Fitting a nanobody to the strands of a BolA family protein

The site on this BolA family transcriptional regulator posed a problem of mixed chemistry. Its strands displayed nonpolar side chains among polar and charged groups, so a binder had to cover greasy surface while leaving those groups with water or a suitable partner. All structures and outcomes described here were computed, and none was tested experimentally.

Target sequence: MPHDPLPPTGPVAARLQQKLLAAFAPAEVIVQDDSAKHAGHAGAPAGGESHFSVVVISPQFEGLSRVDRQRRINTVLADELAGPVHALALMARTPAEVGG

Starting nanobody: QVQLQESGGGLVQPGGSLRLSCAASGLTIYENAIGWFRQAPGKEREFVAMIIAFLDRTDYADSVKGRFTISRDNGKNTVYLQMDSLKPEDTAVYYCAASSSLRRGLTDPAKYSSWGQGTQVTVSS

In silico complex, binder last:
């Protein structure tokens, strides 16, 4: 496993990971819940799972601009972005861009 | 083009401290992994520390844990290595390096595609 082996930390994180793995197969996906870093700020709900950093590595991004990659990811995660996810940092790359 | 410039090396007595800087241009440290490696004469280049700023993750070689701290300033596009409680065995040329990979194996210098010229650290009484 060339990426973080840790499992998702909660049900929203698990749903993000499952949807991204399915949509961008074959894919490597990292979903990191950043909500603890935002605890006590306005807009940080109790219970966490509102702020995420996400990495998706997939050959499906070949030939796509950064904006188009973000649009595809946002489309896949539309329900979560309309609901529990308040902030999402995205990094979308091809296997070639990360060294194979 | 990617350039990495180390600074902050020098001569220090055992128990002393130094702070190394790695200023980057041609890439953003936020979007890359930045590692520090060192090489003593006659030895292979060895991993010291790394940071993946996007994920806010760090790792350290066992020999430096508790004594060295890697940090970053994204606004200055610079990574730092604070080295405390320095020992003679820390004497080496210290290199910063960058990798676009967020995969495991970032302790392996072969995963880093961009390298600085190095800065000498000498710990001697």
């Amino acid at each position: 496993m060339p990426h973080d082996p840790l499992p998702p930390t909660g049900p929203v994180a698990a749903r993000l990971q499952q949807k991204l793995l399915a949509a961008f197969a074959p894919a490597e996906v990292i979903v990191q819940d950043d909500s603890a870093k935002h605890a006590g700020h306005a807009g940080a709900p109790a219970g966490g799972e509102s702020h995420f950093s996400v990495v998706v590595i997939s050959p499906q991004f070949e030939g796509l601009s950064r904006v188009d990659r973000q649009r595809r990811i946002n489309t896949v995660l539309a329900d979560e972005l309309a609901g529990p996810v308040h902030a999402l940092a995205l990094m979308a790359r091809t296997p070639a861009e990360v060294g194979g | 083009q990617v350039q990495l410039q180390e600074s902050g090396g020098g001569l220090v007595q055992p128990g002393g401290s130094l702070r190394l800087s790695c200023a980057a241009s041609g890439l953003t440290i936020y979007e890359n992994a930045i590692g520090w490696f060192r090489q003593a004469p006659g030895k292979e280049r060895e991993f010291v520390a790394m940071i993946i700023a996007f994920l806010d993750r760090t790792d350290y070689a066992d020999s430096v844990k508790g004594r060295f701290t890697i940090s970053r300033d994204n606004g200055k596009n610079t990574v730092y290595l604070q080295m405390d409680s320095l020992k003679p065995e820390d004497t080496a040329v210290y290199y910063c390096a960058a990798s676009s990979s967020l995969r495991r194996g970032l302790t392996d210098p072969a995963k880093y595609s961009s390298w600085g010229q190095g800065t000498q650290v000498t710990v001697s009484s």

Residues are numbered sequentially along each chain, not by an antibody scheme. In the nanobody's first binding loop, CDR1, Glu31 formed a salt bridge with target Arg66. In CDR2, Phe54 lay against target Ser53, Val55, Ala89, Leu90 and Met91. In CDR3, Leu102 touched target Val55, and Arg103 paired with target Glu28. Each trial altered the best nanobody so far, called the working design, and was compared with it.

Trial 1 made the change Asp56Ser in CDR2, which was predicted to be tolerated. A salt bridge to target Lys37 became a hydrogen bond, and binder Leu55 lost contact with target Ile30. A neutral polar partner apparently served the lysine about as well, and the working design stayed as it was.

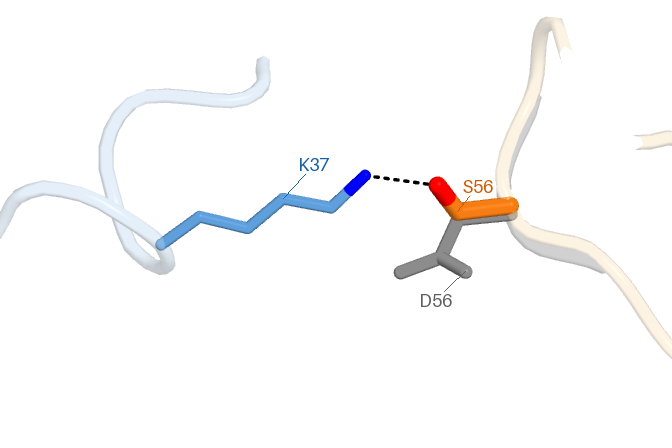
Asp56Ser beside target Lys37, with the old side chain in gray, the new one in orange and the target in blue. Throughout, dashed lines are the polar contacts of just the one model drawn; only those that persist from model to model count as bonds in the text.

In trial 2, Leu55His was predicted to weaken binding. Leucine had rested on target Ile30 and Gln32, with a backbone hydrogen bond to the latter. Histidine kept these, reached target Ser53 and Val55, and bonded to the Ser53 backbone. The cost of burying a polar ring may have outweighed the added contacts, and leucine was retained.

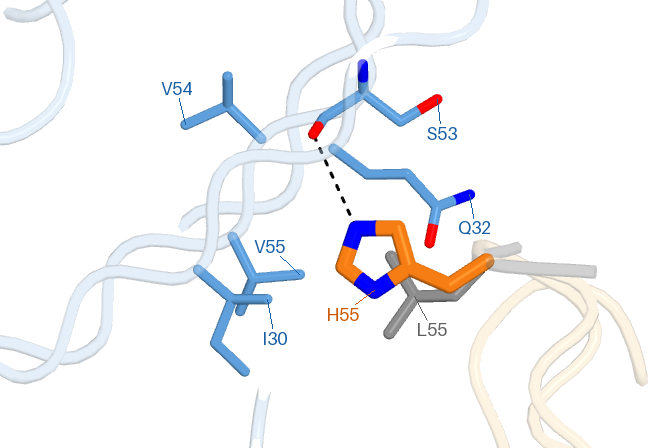
Leu55His with target Ile30, Gln32, Ser53, Val54 and Val55.

Trial 3 introduced Leu102Pro in CDR3, and the predicted effect was positive. Where leucine had met only target Val55, proline nestled against Val55, Ile57, Met91 and Val98, although binder Glu31 lost its contact with Met91. The compact ring probably fitted this nonpolar patch and may also have steadied the loop. The change was carried forward.

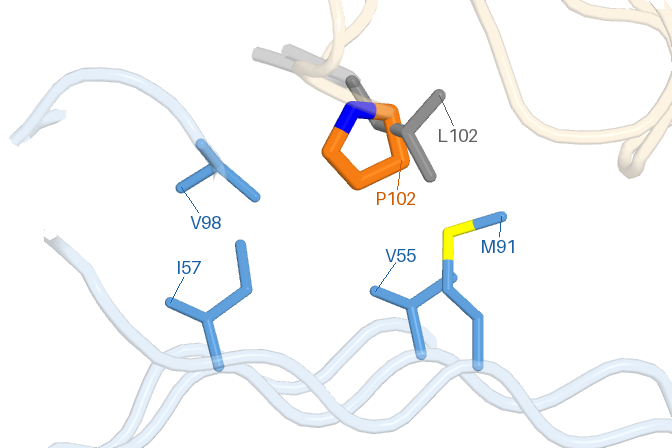
Leu102Pro with target Val55, Ile57, Met91 and Val98.

Trial 4 combined Arg57Ser, Ser100Ala and Ala110Glu, and was predicted to improve binding. Position 57 in CDR2 gave up a hydrogen bond to target Gln32. In CDR3, Ser100 had hydrogen-bonded to target Arg93 and Glu97, whereas alanine only grazed them and Val98. Position 110 had no lasting contact before or after. The contacts did not explain the gain, and no single change could be credited. All three entered the working design.

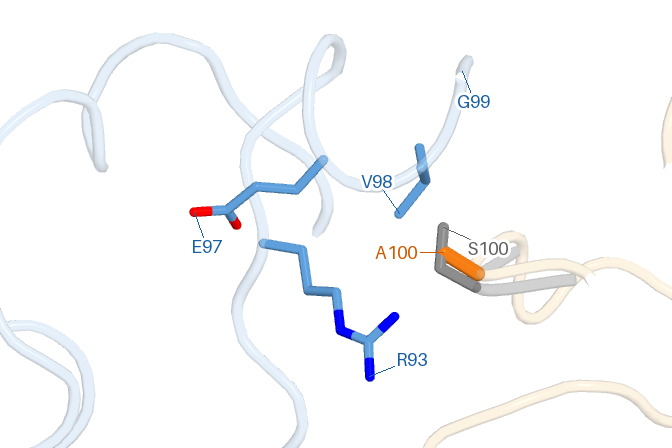
Ser100Ala near target Arg93, Glu97 and Val98.

Pro102Ile and Arg103Leu, paired in trial 5, were predicted to impair binding severely. Isoleucine held target Val55 and Met91 but lost Ile57 and Val98. Leucine lay against target Glu28, Ile30 and Ile57 but could not replace arginine's salt bridge to Glu28. Either loss could have mattered, and neither change was kept.

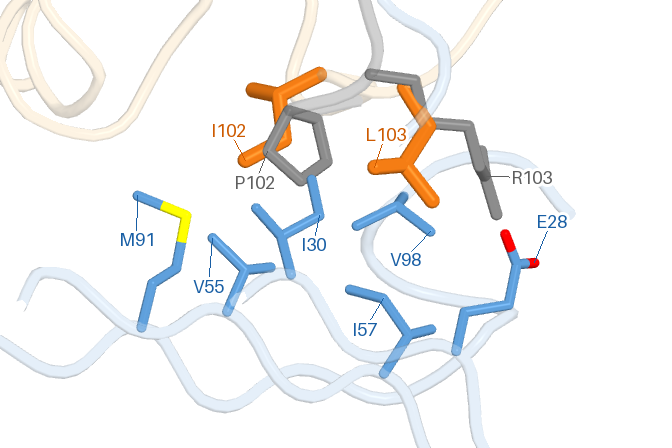
Pro102Ile and Arg103Leu with target Glu28, Ile30, Val55, Ile57, Met91 and Val98.

Trial 6 tried Leu55Phe with Glu110Ser, leaving predicted binding about the same. Phenylalanine preserved leucine's contacts and added target Ser53 and Val55, while position 110 still made no steady contact. Set beside the histidine result, this suggested that position 55 accepted a nonpolar ring more readily than a polar one. The working design was unchanged.

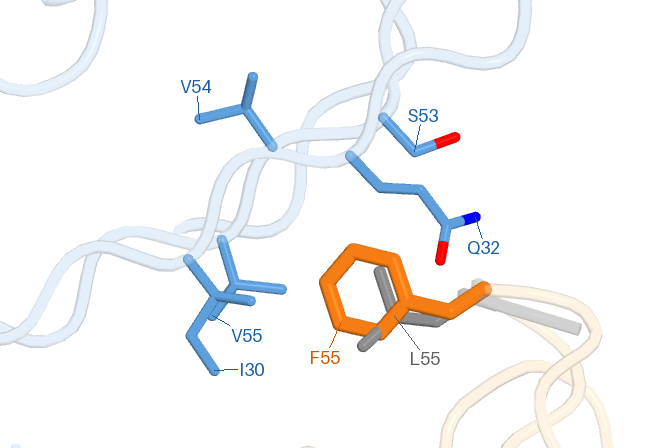
Leu55Phe with target Ile30, Gln32, Ser53, Val54 and Val55.

With Ala100Ser, Pro102Phe and Glu110Ser in trial 7, the nanobody was predicted to bind far worse. Ser100 regained its hydrogen bond to the backbone of target Glu97, and position 110 remained free. Phenylalanine covered target Val55, Met91 and Val98 but missed Ile57. Losing proline's shape was a plausible cause, though not an isolated one, and the set was discarded.

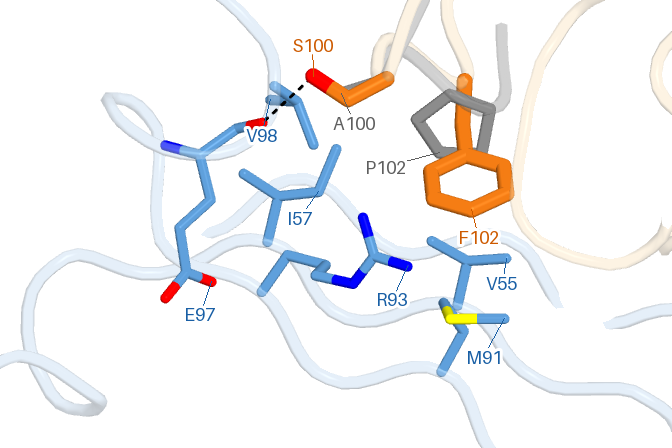
Pro102Phe and Ala100Ser with target Val55, Ile57, Met91, Arg93, Glu97 and Val98.

Trial 8 tested Ala100Val alone, and the predicted effect was negative. Valine pressed against target Val98, which alanine had only brushed. Its branched side chain may have crowded the loop at a position better suited to something small, so alanine stayed.

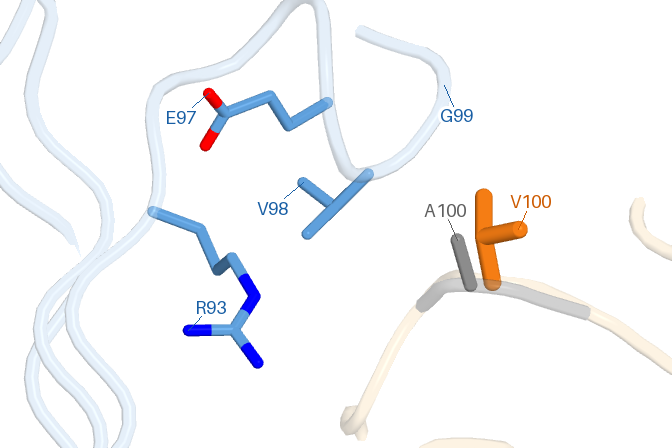
Ala100Val near target Arg93, Glu97 and Val98.

Trial 9 brought together Phe54Trp, Leu55Ile and Ala100Ser, which were predicted to be highly damaging. Binder Phe54 and Leu55 had covered much of the target's strand surface, but the variant could not be placed reliably, so its contacts were unknown. Tryptophan may have been too bulky, although the three rejected changes could not be judged separately.

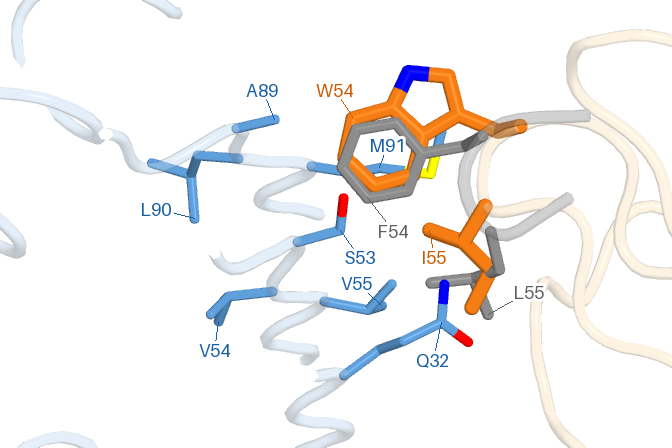
Phe54Trp and Leu55Ile with target Gln32, Ser53, Val55, Ala89, Leu90 and Met91.

In trial 10, Ser57Arg and Ser101Asn were predicted to weaken binding. Arginine restored the hydrogen bond to target Gln32, and asparagine in CDR3 settled against target Val98, which serine had scarcely reached. These added contacts did not account for the decline, and both serines remained.

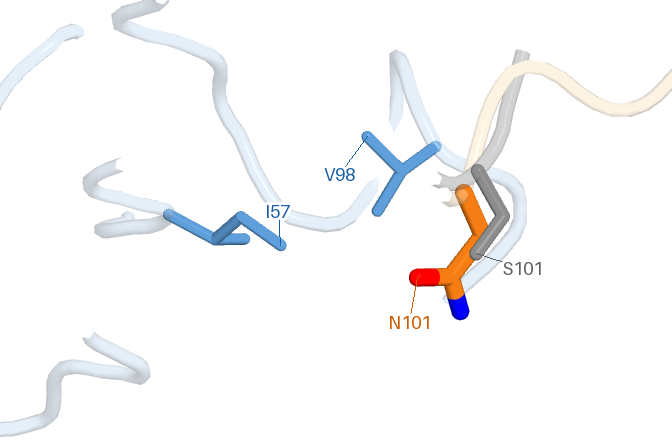
Ser101Asn near target Ile57 and Val98.

Trial 11 made the CDR2 changes Phe54Tyr and Asp56Tyr, with a strongly negative predicted effect. One put a hydroxyl on a ring facing largely nonpolar target residues, and the other removed the charge that had paired with target Lys37. No trustworthy arrangement of the complex emerged, so the cause was uncertain. The pair was dropped.

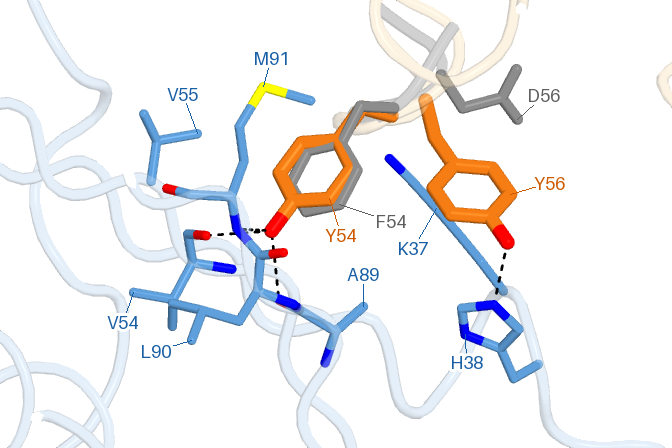
Phe54Tyr and Asp56Tyr with target Lys37, His38, Val55, Ala89, Leu90 and Met91.

Pro102Val, Arg104Met and Ser113Ile, all in CDR3, made up trial 12 and were predicted to impair binding greatly. Of proline's partners, valine retained only target Val55. Arg104 had leaned on target Leu6, whereas methionine merely skimmed His3, and position 113 had no steady contact in either form. Thinner packing was a likely reason, and none of the changes was adopted.

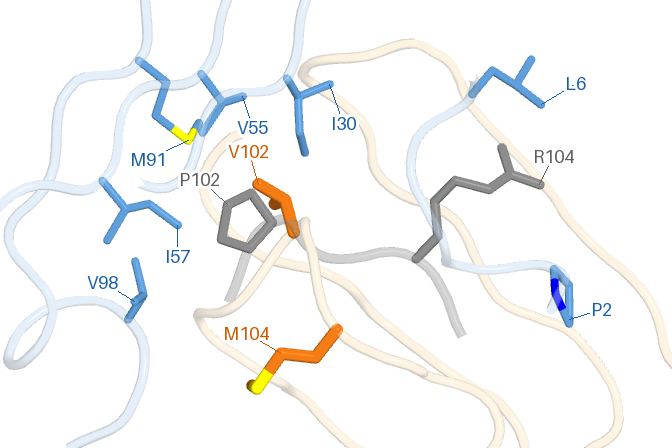
Pro102Val and Arg104Met with target Leu6, Val55, Ile57, Met91 and Val98.

Trial 13 paired Ala33Thr with Ser101Asp and was predicted to be advantageous. Aspartate sat against target Val98 more fully than serine had, and binder Arg103 gained contact with target Ile57. Position 33 in CDR1 made no steady target contact either way. Since aspartate is no natural partner for valine, an adjustment of loop shape seemed possible, from either change. Both joined the working design.

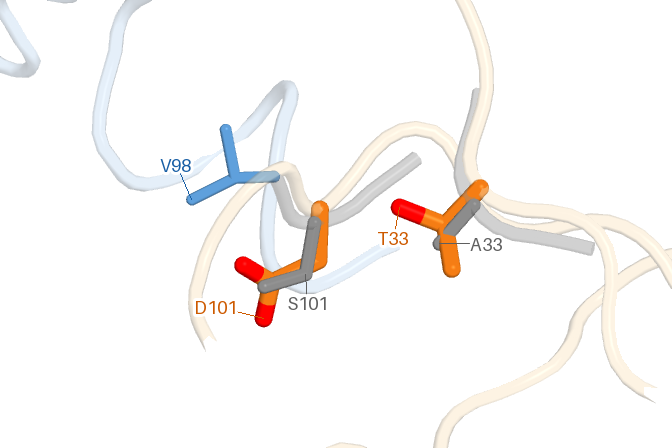
Ser101Asp and Ala33Thr with target Val98.

In trial 14, Asp56Glu was predicted to be neutral. Aspartate by now only just reached target Lys37, and the longer glutamate formed a salt bridge with it. As with serine earlier, this pairing seemed to matter little, perhaps because water competed for the charges. Aspartate was kept.

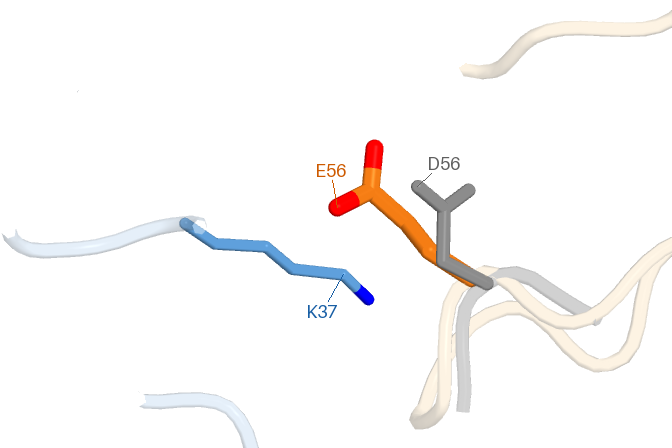
Asp56Glu beside target Lys37.

Trial 15 tested Phe54Tyr alone, and the nanobody was predicted to bind far worse. Tyrosine lost contact with target Ser53 and hydrogen-bonded to the backbone of Ala89, Leu90 and Met91. Meanwhile, binder Glu31 and Ala100 both lost the backbone hydrogen bonds to target Arg93 that they made in the working design. Accommodating the hydroxyl may have shifted the nanobody at the expense of contacts elsewhere, and phenylalanine stayed.

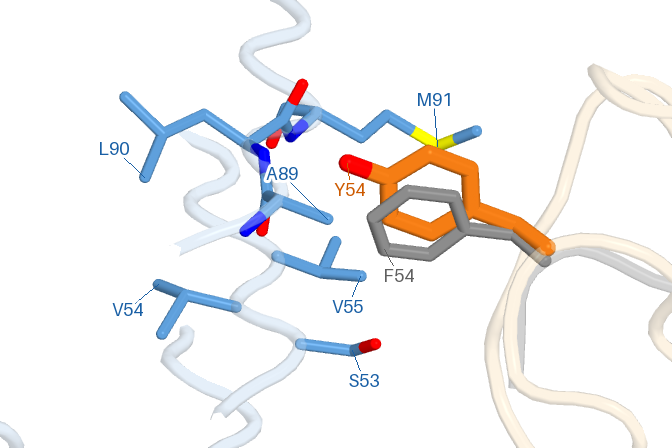
Phe54Tyr with target Ser53, Val54, Val55, Ala89, Leu90 and Met91.

For Asp101Gln and Pro102Leu in trial 16, the predicted effect was strongly negative. Glutamine made only glancing contact with target Val98, and leucine kept just Met91 of proline's patch. Both backbone hydrogen bonds to target Arg93 disappeared, as did the packing of binder Arg103 against target Glu28. The loop appeared to have been unsettled, and the pair was rejected.

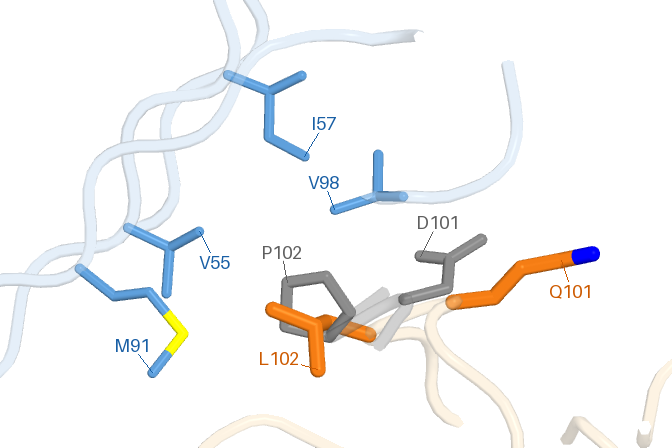
Pro102Leu and Asp101Gln with target Val55, Ile57, Met91 and Val98.

Trial 17 made Pro102Leu by itself, which was predicted to weaken binding. Leucine reached target Val55 and Met91 but not Ile57 or Val98, and new contacts from binder Tyr30 and Glu31 to target Met91 did not compensate. The milder decline than in trial 16 suggested that Asp101Gln had added harm there. Proline was retained.

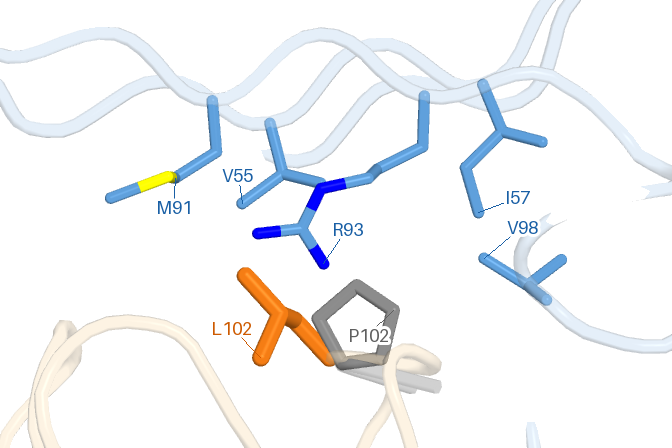
Pro102Leu with target Val55, Ile57, Met91, Arg93 and Val98.

The best design overall was the one from trial 13, carrying Ala33Thr, Arg57Ser, Ser100Ala, Ser101Asp, Leu102Pro and Ala110Glu. It was predicted to bind far better than the starting nanobody, with a confidently modelled interface.

Final nanobody: QVQLQESGGGLVQPGGSLRLSCAASGLTIYENTIGWFRQAPGKEREFVAMIIAFLDSTDYADSVKGRFTISRDNGKNTVYLQMDSLKPEDTAVYYCAASADPRRGLTDPEKYSSWGQGTQVTVSS

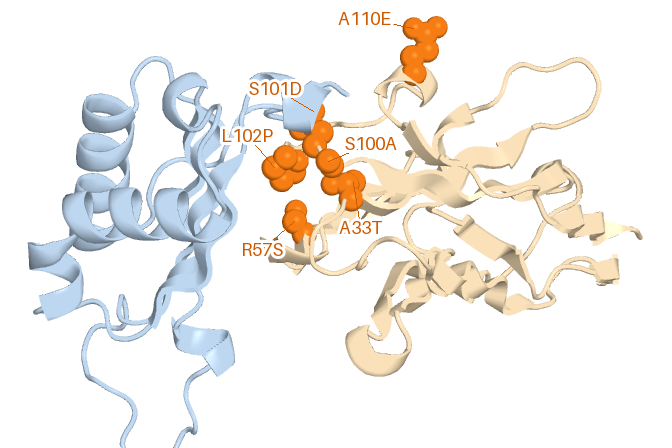
The whole final complex, with the target in pale blue, the binder in pale orange and the side chains that differ from the start as orange spheres.

The predictions favored a binder with two closely fitted nonpolar anchors: Phe54 against target Val55, Ala89, Leu90 and Met91, and Pro102 across target Val55, Ile57, Met91 and Val98. Around them, the best design kept salt bridges from binder Glu31 to target Arg66 and from binder Arg103 to target Glu28, though neither was tested alone, plus backbone hydrogen bonds to target Arg93. Binder position 55 suited a nonpolar leucine or phenylalanine, and position 100 a small alanine. Aspartate at 101 was favored in company with Thr33, while position 56 accepted serine or either acid.

The predictions argued against tyrosine at 54, histidine at 55, valine at 100 and exchanging Pro102 for a larger nonpolar residue. They favored preserving the fit of the two anchors over collecting extra contacts, which often came with no predicted gain or with a loss.